# Side-chain changes in a minibinder against indole-3-glycerol-phosphate synthase

The target is indole-3-glycerol-phosphate synthase from Campylobacterota.

Target sequence: MLIFGHPKIPAPSFYRVENKEQIVSTPPNSIVRFAFDFEILRYCQENGIQVAVEIANVKEAVYANALQASFLLCSLPLAKEVQKIAENYLFDAKVVAFIDERVIEKAIEAGIDGVFLTNQSRCD

Starting binder sequence: MSLEEFLEEKPEKYAEVLEDYKAMKAAAERFAESGSEEDDKAFFKAFREYYRTLNSGPGREVLKAFKEKRQAAQA

Co-folded model of the target and the binder:
């Protein structure tokens, strides 16, 4: 299982952008992250830029994968649904759920490709 | 290895899956450019055809072989 957002686990950096013009400011080996947007997806595909797409539903998942996204980022409930589709349609994109680290066992049991840890309130 | 790279290793053997996969991808690219309802419907038609082909005899061989290749790559 892939793990993002853990301070002690090495992982590629996601650089979030709001539009395609901001991509010029990202490092050349970075993964560009954005909320599902056809213009940004099309631009990244045409330029060979690796992307992580924040998706809200299955329709966005299938389009993002067909447009060669590397990662599909979503809530755990949606990730469980999308993972089944990804397996049945042989997606190259990896399904990644935003979770609190305290519930990581639920993500492991769900059999999803990865997690992005969002435990910002952890004080220990 | 991507699915397309896997299919291209034996393009005659995997022709039906490769053709439908490329058609689906091209339809997604067309809709991304046009935004039209017609192209959206065309993508989902191509997506359903790709799914149907994956559930055919040849397609199930691709599913099995590619999943085995992905498992071996994790080792």
């Amino acid at each position: 299982m892939l793990i993002f957002g853990h301070p002690k686990i090495p992982a590629p950096s996601f650089y979030r952008v709001e539009n395609k013009e901001q991509i010029v400011s990202t490092p050349p080996n970075s993964i560009v992250r954005f909320a599902f947007d056809f213009e940004i997806l099309r631009y990244c595909q045409e330029n060979g830029i690796q992307v992580a797409v924040e998706i809200a539903n299955v329709k966005e998942a299938v389009y993002a994968n067909a447009l060669q996204a590397s990662f599909l980022l979503c809530s755990l409930p949606l990730a469980k649904e999308v993972q089944k589709i990804a397996e049945n349609y042989l997606f190259d994109a990896k399904v990644v759920a935003f979770i609190d680290e305290r519930v990581i066992e639920k993500a492991i049991e769900a059999g999803i490709d990865g997690v992005f840890l969002t435990n910002q309130s952890r004080c220990d | 290895m991507s699915l397309e790279e896997f299919l291209e290793e034996k393009p005659e053997k995997y022709a039906e899956v490769l053709e439908d996969y490329k058609a689906m991808k091209a339809a997604a690219e067309r809709f991304a450019e046009s935004g039209s309802e017609e192209d959206d419907k065309a993508f989902f038609k191509a997506f359903r055809e790709y799914y149907r082909t994956l559930n055919s005899g040849p397609g199930r061989e691709v599913l099995k072989a590619f999943k085995e290749k992905r498992q071996a790559a994790q080792a």

All structures and outcomes here reflect a computational prediction of the interface, and none is an experimental measurement.

## The target loop around L90 and the F38/Y63 surface

With K to R at position 67, the binder is predicted to hold the target about as well as the parent sequence, meaning the best design so far (here, the starting one). Both side chains hydrogen-bond from helix 4 to the backbone of target E87. Arginine gives up lysine's packing against target L90, apparently at little cost. K67 stays.

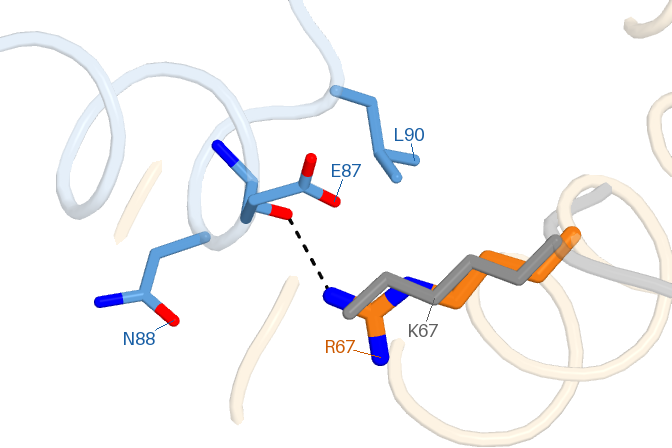
K to R at position 67 beside target E87, N88 and L90, with the old side chain gray, the new one orange and target residues blue. Here and below, any dashes link polar atoms that lie close in one sampled model; a bond that most other predictions lack is treated as absent in the text.

Following L to F at position 3, predicted binding is far weaker. In helix 1, binder L3 rests against target L90 and makes a backbone hydrogen bond to target D92. The variant cannot be placed reliably on the target, so a poor fit for the larger ring is only an inference. Leucine is retained.

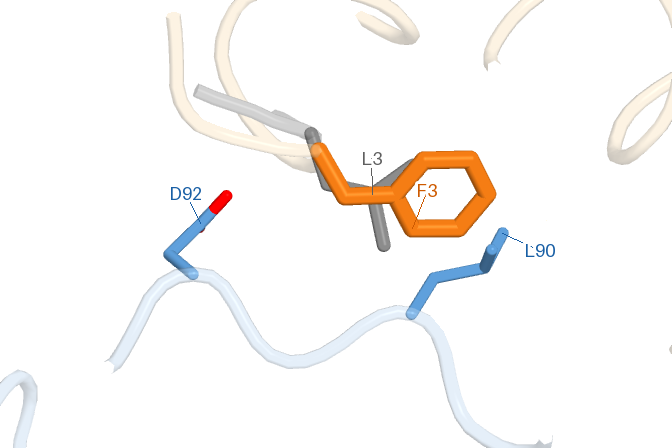
L to F at position 3 near target L90 and D92, with the variant overlaid on the parent's pose.

If we introduce K to E at position 25 and F to N at position 31, both in helix 2, we expect much looser binding. Residue 25 only grazes target A66 and Q68 in either form. Binder F31 lies against target F38 and Y63, whereas asparagine hydrogen-bonds to Y63 but loses F38. Reduced nonpolar coverage is a plausible cause, although the charge reversal may contribute. Neither change is kept.

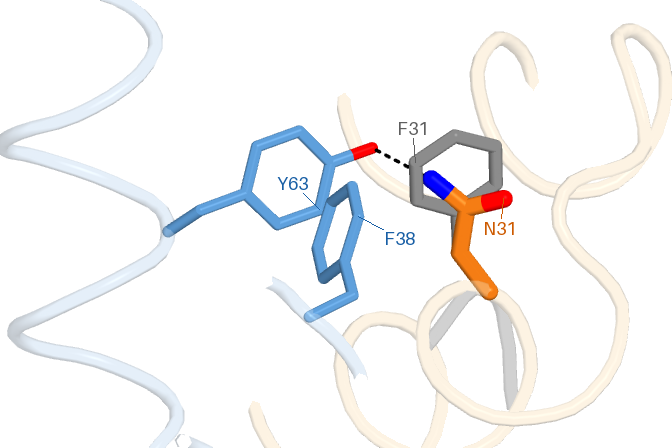
F to N at position 31 beside target F38 and Y63.

Between the parent sequence and the variant with A to G at position 32 and Y to F at position 51, the better predicted binder is by far the parent, which stands. Binder A32 nestles against target F38 and L67, while glycine only skims F38 and may destabilize helix 2. Residue 51, in helix 3, contacts target Y89 with either ring. The contacts point toward the missing methyl group without isolating it.

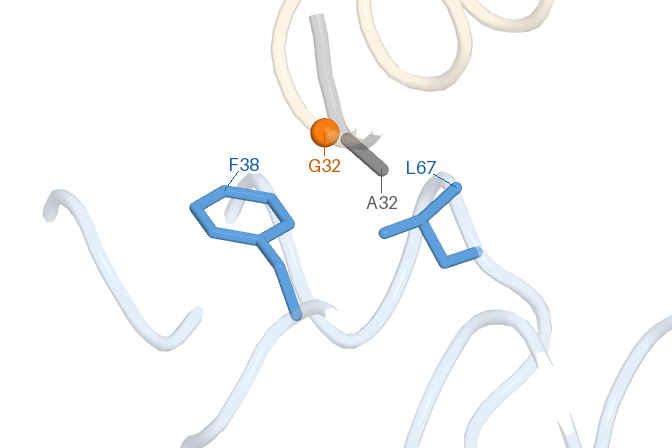
A to G at position 32 beside target F38 and L67.

## Binder helix 3 and the surroundings of target D92

With F to V at position 47 and R to I at position 70, the binder is predicted to attach far more loosely. In the parent sequence, F47 of helix 3 spans target V62 and Y89, while R70 of helix 4 hydrogen-bonds to the target F91 backbone and forms a salt bridge with D92. Valine is shorter and isoleucine uncharged, so both sites could suffer, but the variant yields no dependable pose to inspect. It is discarded.

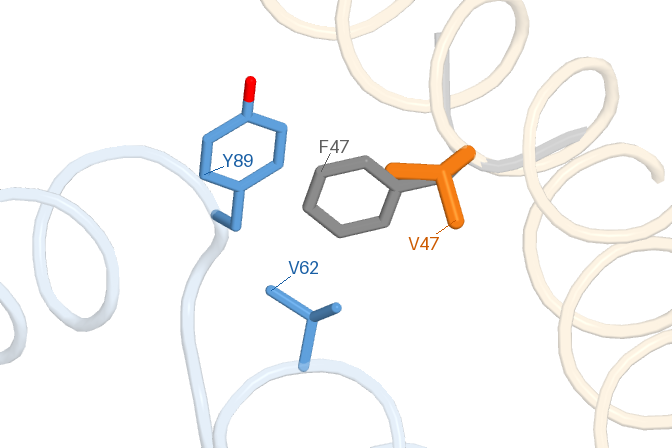
F to V at position 47 near target V62 and Y89, overlaid on the parent's pose.

Following S to V at position 2 and D to W at position 39, computed binding is about as strong as before. Valine, in the binder's N-terminal loop, turns a glancing contact with target D92 into packing. Residue 39 of helix 3 scarcely reaches target Y63 even as tryptophan. Both positions seem peripheral, and the parent sequence is unchanged.

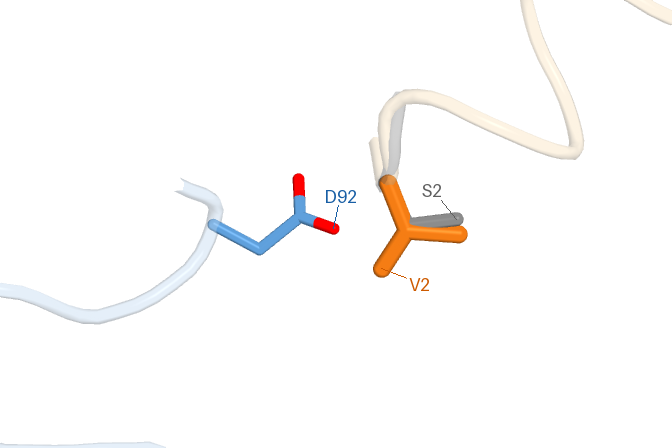
S to V at position 2 beside target D92.

If we introduce K to Y at position 25 and F to Y at position 43, the prediction is much looser binding. Binder K25 is at the margin, but F43 of helix 3 sits among target V62, Y63 and A66, where a hydroxyl could be costly to bury. With two changes and no trustworthy pose, this reading is tentative. Both are dropped.

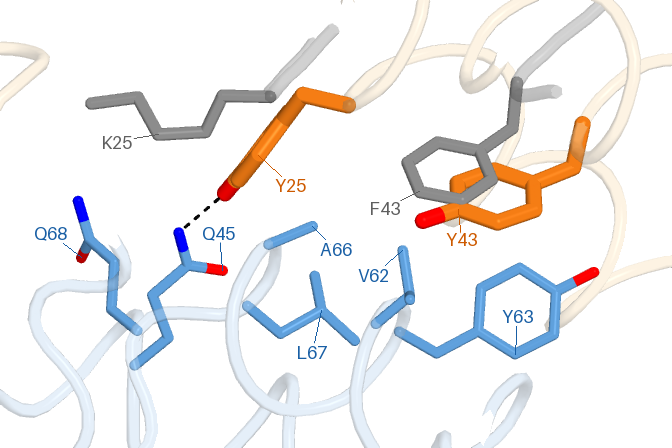
F to Y at position 43 and K to Y at position 25, with target residues including V62, Y63, A66 and Q68.

Of the parent sequence and the variant with L to V at position 3 and F to Y at position 66, the parent is predicted to bind far better and is retained. Both new residues still touch target L90, and V3 keeps the backbone hydrogen bond to target D92. Their neighbors shift, however: binder K67 loses target E87 and L90, and binder R70 loses its salt bridge. New contacts from binder Y21, L54 and L63 apparently do not compensate.

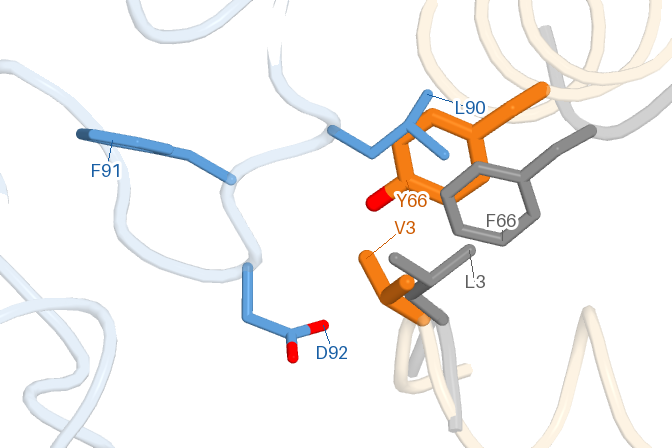
L to V at position 3 and F to Y at position 66 around target L90, F91 and D92.

## Binder helices 2 and 4

With F to L at position 31 and E to D at position 33, the binder is predicted to grip the target more tightly. Leucine preserves the packing against target F38 and Y63. Aspartate adds a salt bridge to the existing contact with target R42, despite lying near the like-charged target E46. Binder E29 now also meets R42, and binder A28 shifts from target Y63 to A66. The charge pairing may help, but neither change is tested alone. Both enter the parent sequence.

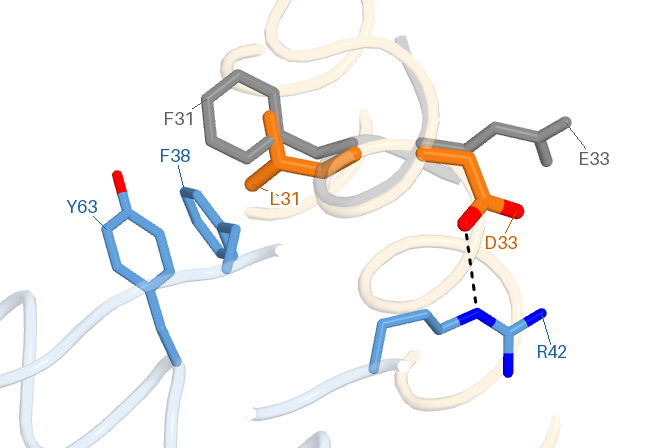
F to L at position 31 and E to D at position 33 beside target F38, R42 and Y63.

Following A to L at position 32 and L to K at position 63, modelled binding is weaker. Binder residue 32 still meets target F38, R42 and L67, and residue 63 of helix 4 still meets target L90, but binder E29 stops packing against target R42 and Q45. The bulkier leucine may displace helix 2, or lysine's charge may suit L90 poorly. Neither is adopted.

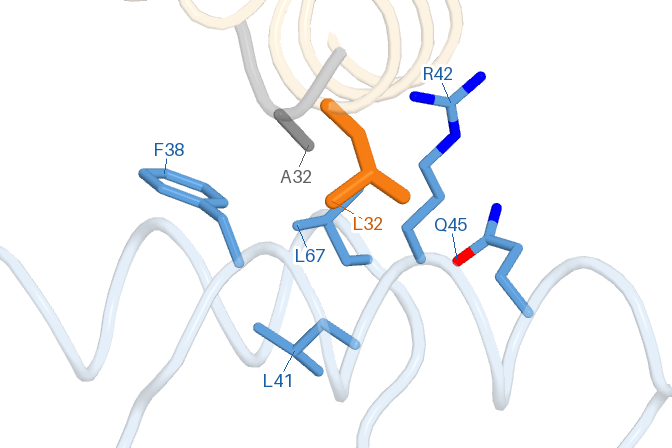
A to L at position 32 among target F38, L41, R42, Q45 and L67.

If we introduce L to H at position 3 and F to D at position 66, we expect looser binding. Both residues remain against target L90, and binder L54 joins them, but binder K67 again loses target E87 and L90, and binder K25 loses contact with target Q68. Polar groups are probably poor partners for the nonpolar L90. The variant is set aside.

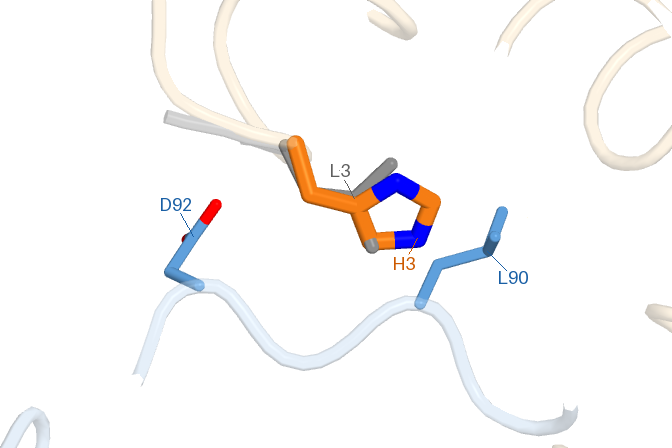
L to H at position 3 beside target L90 and D92.

## The target segment from K59 to Q68

Between the parent sequence and the variant with F to W at position 44, the better predicted binder is the variant. Tryptophan keeps the contacts of helix 3 with target K59 and Y63, extends to V62 and adds a hydrogen bond to Y63. Its larger ring and NH donor seem to outweigh the loss of the salt bridge between binder D40 and target K59. W44 is carried forward.

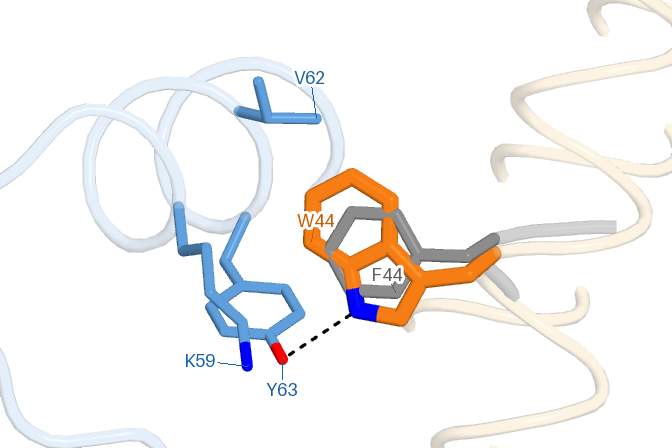
F to W at position 44 beside target K59, V62 and Y63.

With A to G at position 28 and W to F at position 44, the binder is predicted to hold the target more loosely. The reversion surrenders the target V62 contact and Y63 hydrogen bond just gained, which could suffice to explain the result. Glycine also removes the methyl group that helix 2 sets against target A66 and L67, at an unknown separate cost. A28 and W44 stay.

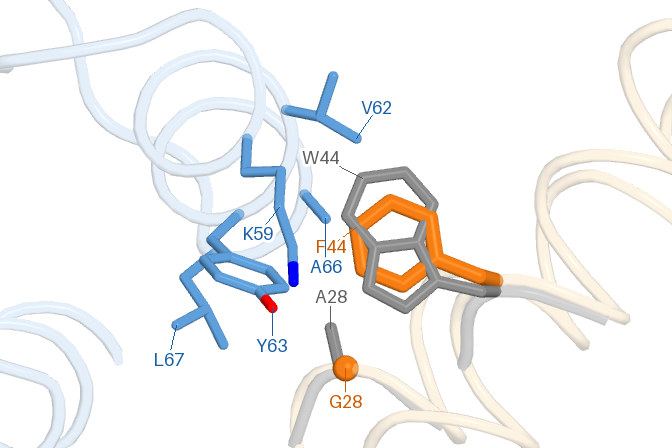
W to F at position 44 and A to G at position 28 along target K59, V62, Y63, A66 and L67.

Following K to Q at position 25, predicted binding is about as strong as before. Both side chains merely brush target A66 and Q68, suggesting that a positive charge is unnecessary here. The parent sequence keeps lysine.

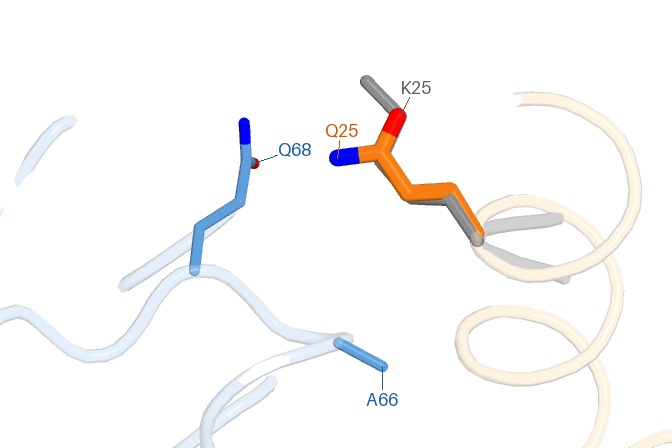
K to Q at position 25 near target A66 and Q68.

## The target segment from Y89 to K94

If we introduce G to Q at position 35, Y to S at position 51 and Q to R at position 71, the prediction is tighter binding. In a binder loop, Q35 reaches target F38, where glycine has no stable contact. Serine stays against target Y89 and adds a hydrogen bond to it, while residue 71 of helix 4 makes no lasting contact in either form. Either new interaction could contribute, and all three changes pass into the parent sequence together.

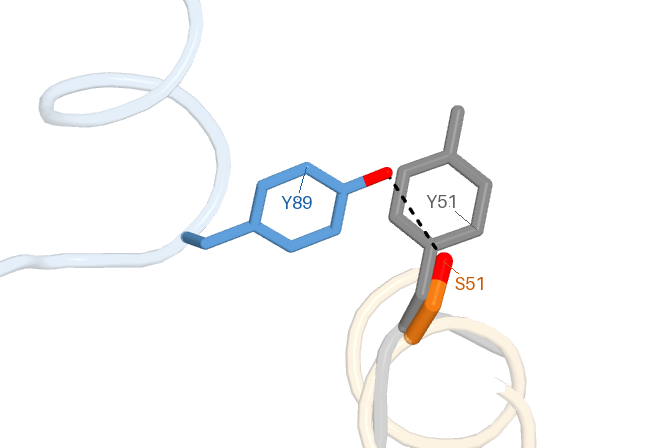
Y to S at position 51 beside target Y89.

Of the parent sequence and the variant with S to T at position 2 and R to K at position 70, neither is the clearly better predicted binder. Threonine gains packing against target D92. Lysine forfeits arginine's bonds to target F91 and D92 and lies near the like-charged target K94. The contacts do not readily explain why this is tolerated. The parent sequence stands.

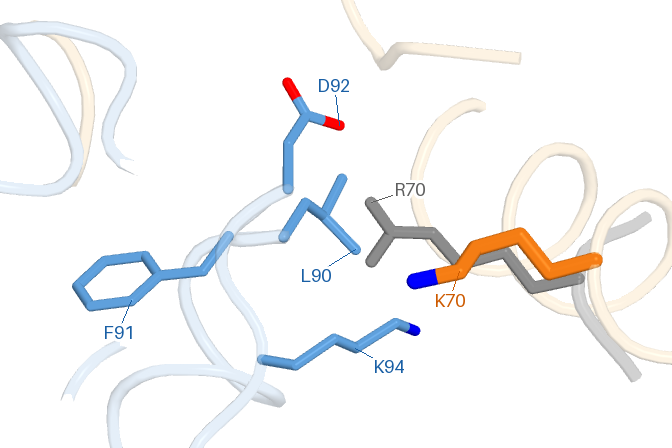
R to K at position 70 near target L90, F91, D92 and K94.

## Binder residues facing target Y63

With L to K at position 31 and D to G at position 40, the binder is predicted to bind much like the parent sequence. Lysine still lies against target F38 and Y63, presumably using its long hydrocarbon stem in place of leucine. Glycine loses the hydrogen bond to Y63, and binder A28 loses target A66, without evident net cost. Neither change is kept.

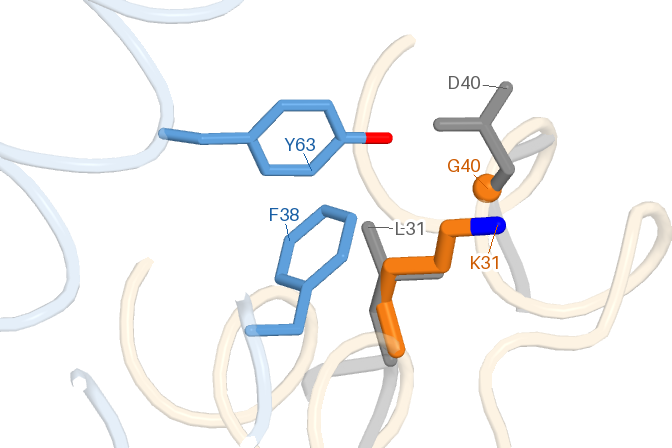
L to K at position 31 and D to G at position 40 beside target F38 and Y63.

Following A to V at position 28 and L to I at position 63, computed binding is essentially unchanged. Valine adds target Y63 to the contacts with A66 and L67, and isoleucine meets target L90 as leucine does. These modest nonpolar substitutions appear to fit without advantage and are not carried forward.

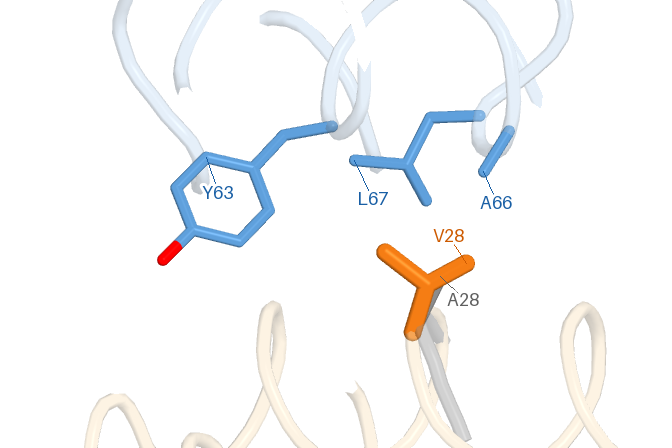
A to V at position 28 beside target Y63, A66 and L67.

## The interface as a whole

The best design carries L31, D33, Q35, W44, S51 and R71. It is predicted to bind far better than the starting design, with a confidently modelled interface.

Final binder sequence: MSLEEFLEEKPEKYAEVLEDYKAMKAAAERLADSQSEEDDKAFWKAFREYSRTLNSGPGREVLKAFKEKRRAAQA

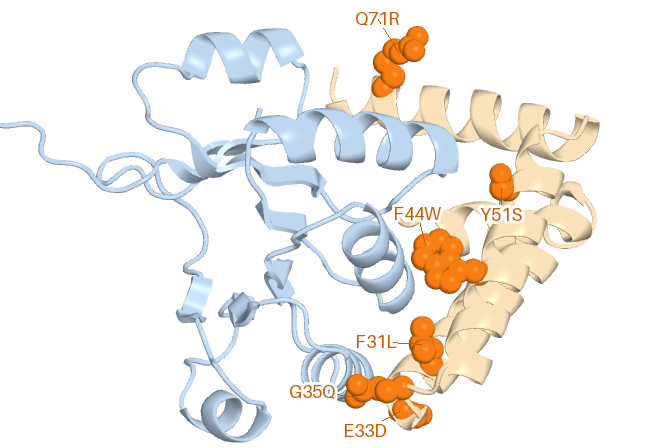
The final complex, with the target pale blue, the binder pale orange and side chains that differ from the start as orange spheres.

The predictions favor a nonpolar center on binder helix 3, with F43, W44 and F47 covering target V62, Y63 and their neighbors. Tryptophan at position 44 is the only gain traced to a single change. Against target F38, they favor a side chain with hydrocarbon reach at position 31 and a small alanine at 32. Binder D33 paired with target R42, Q35 on F38 and S51 on Y89 are each favored only as part of a combination. Around target L90, the preference is for nonpolar L3, F66 and leucine or isoleucine at 63, with lysine or arginine at 67 reaching the target E87 backbone.

The predictions disfavor phenylalanine at position 3. With less certainty, because the changes come in pairs, they also argue against valine or histidine at 3, asparagine at 31, glycine or leucine at 32, valine at 47, added hydroxyls at 43 or 66, and charges at 63 or 66.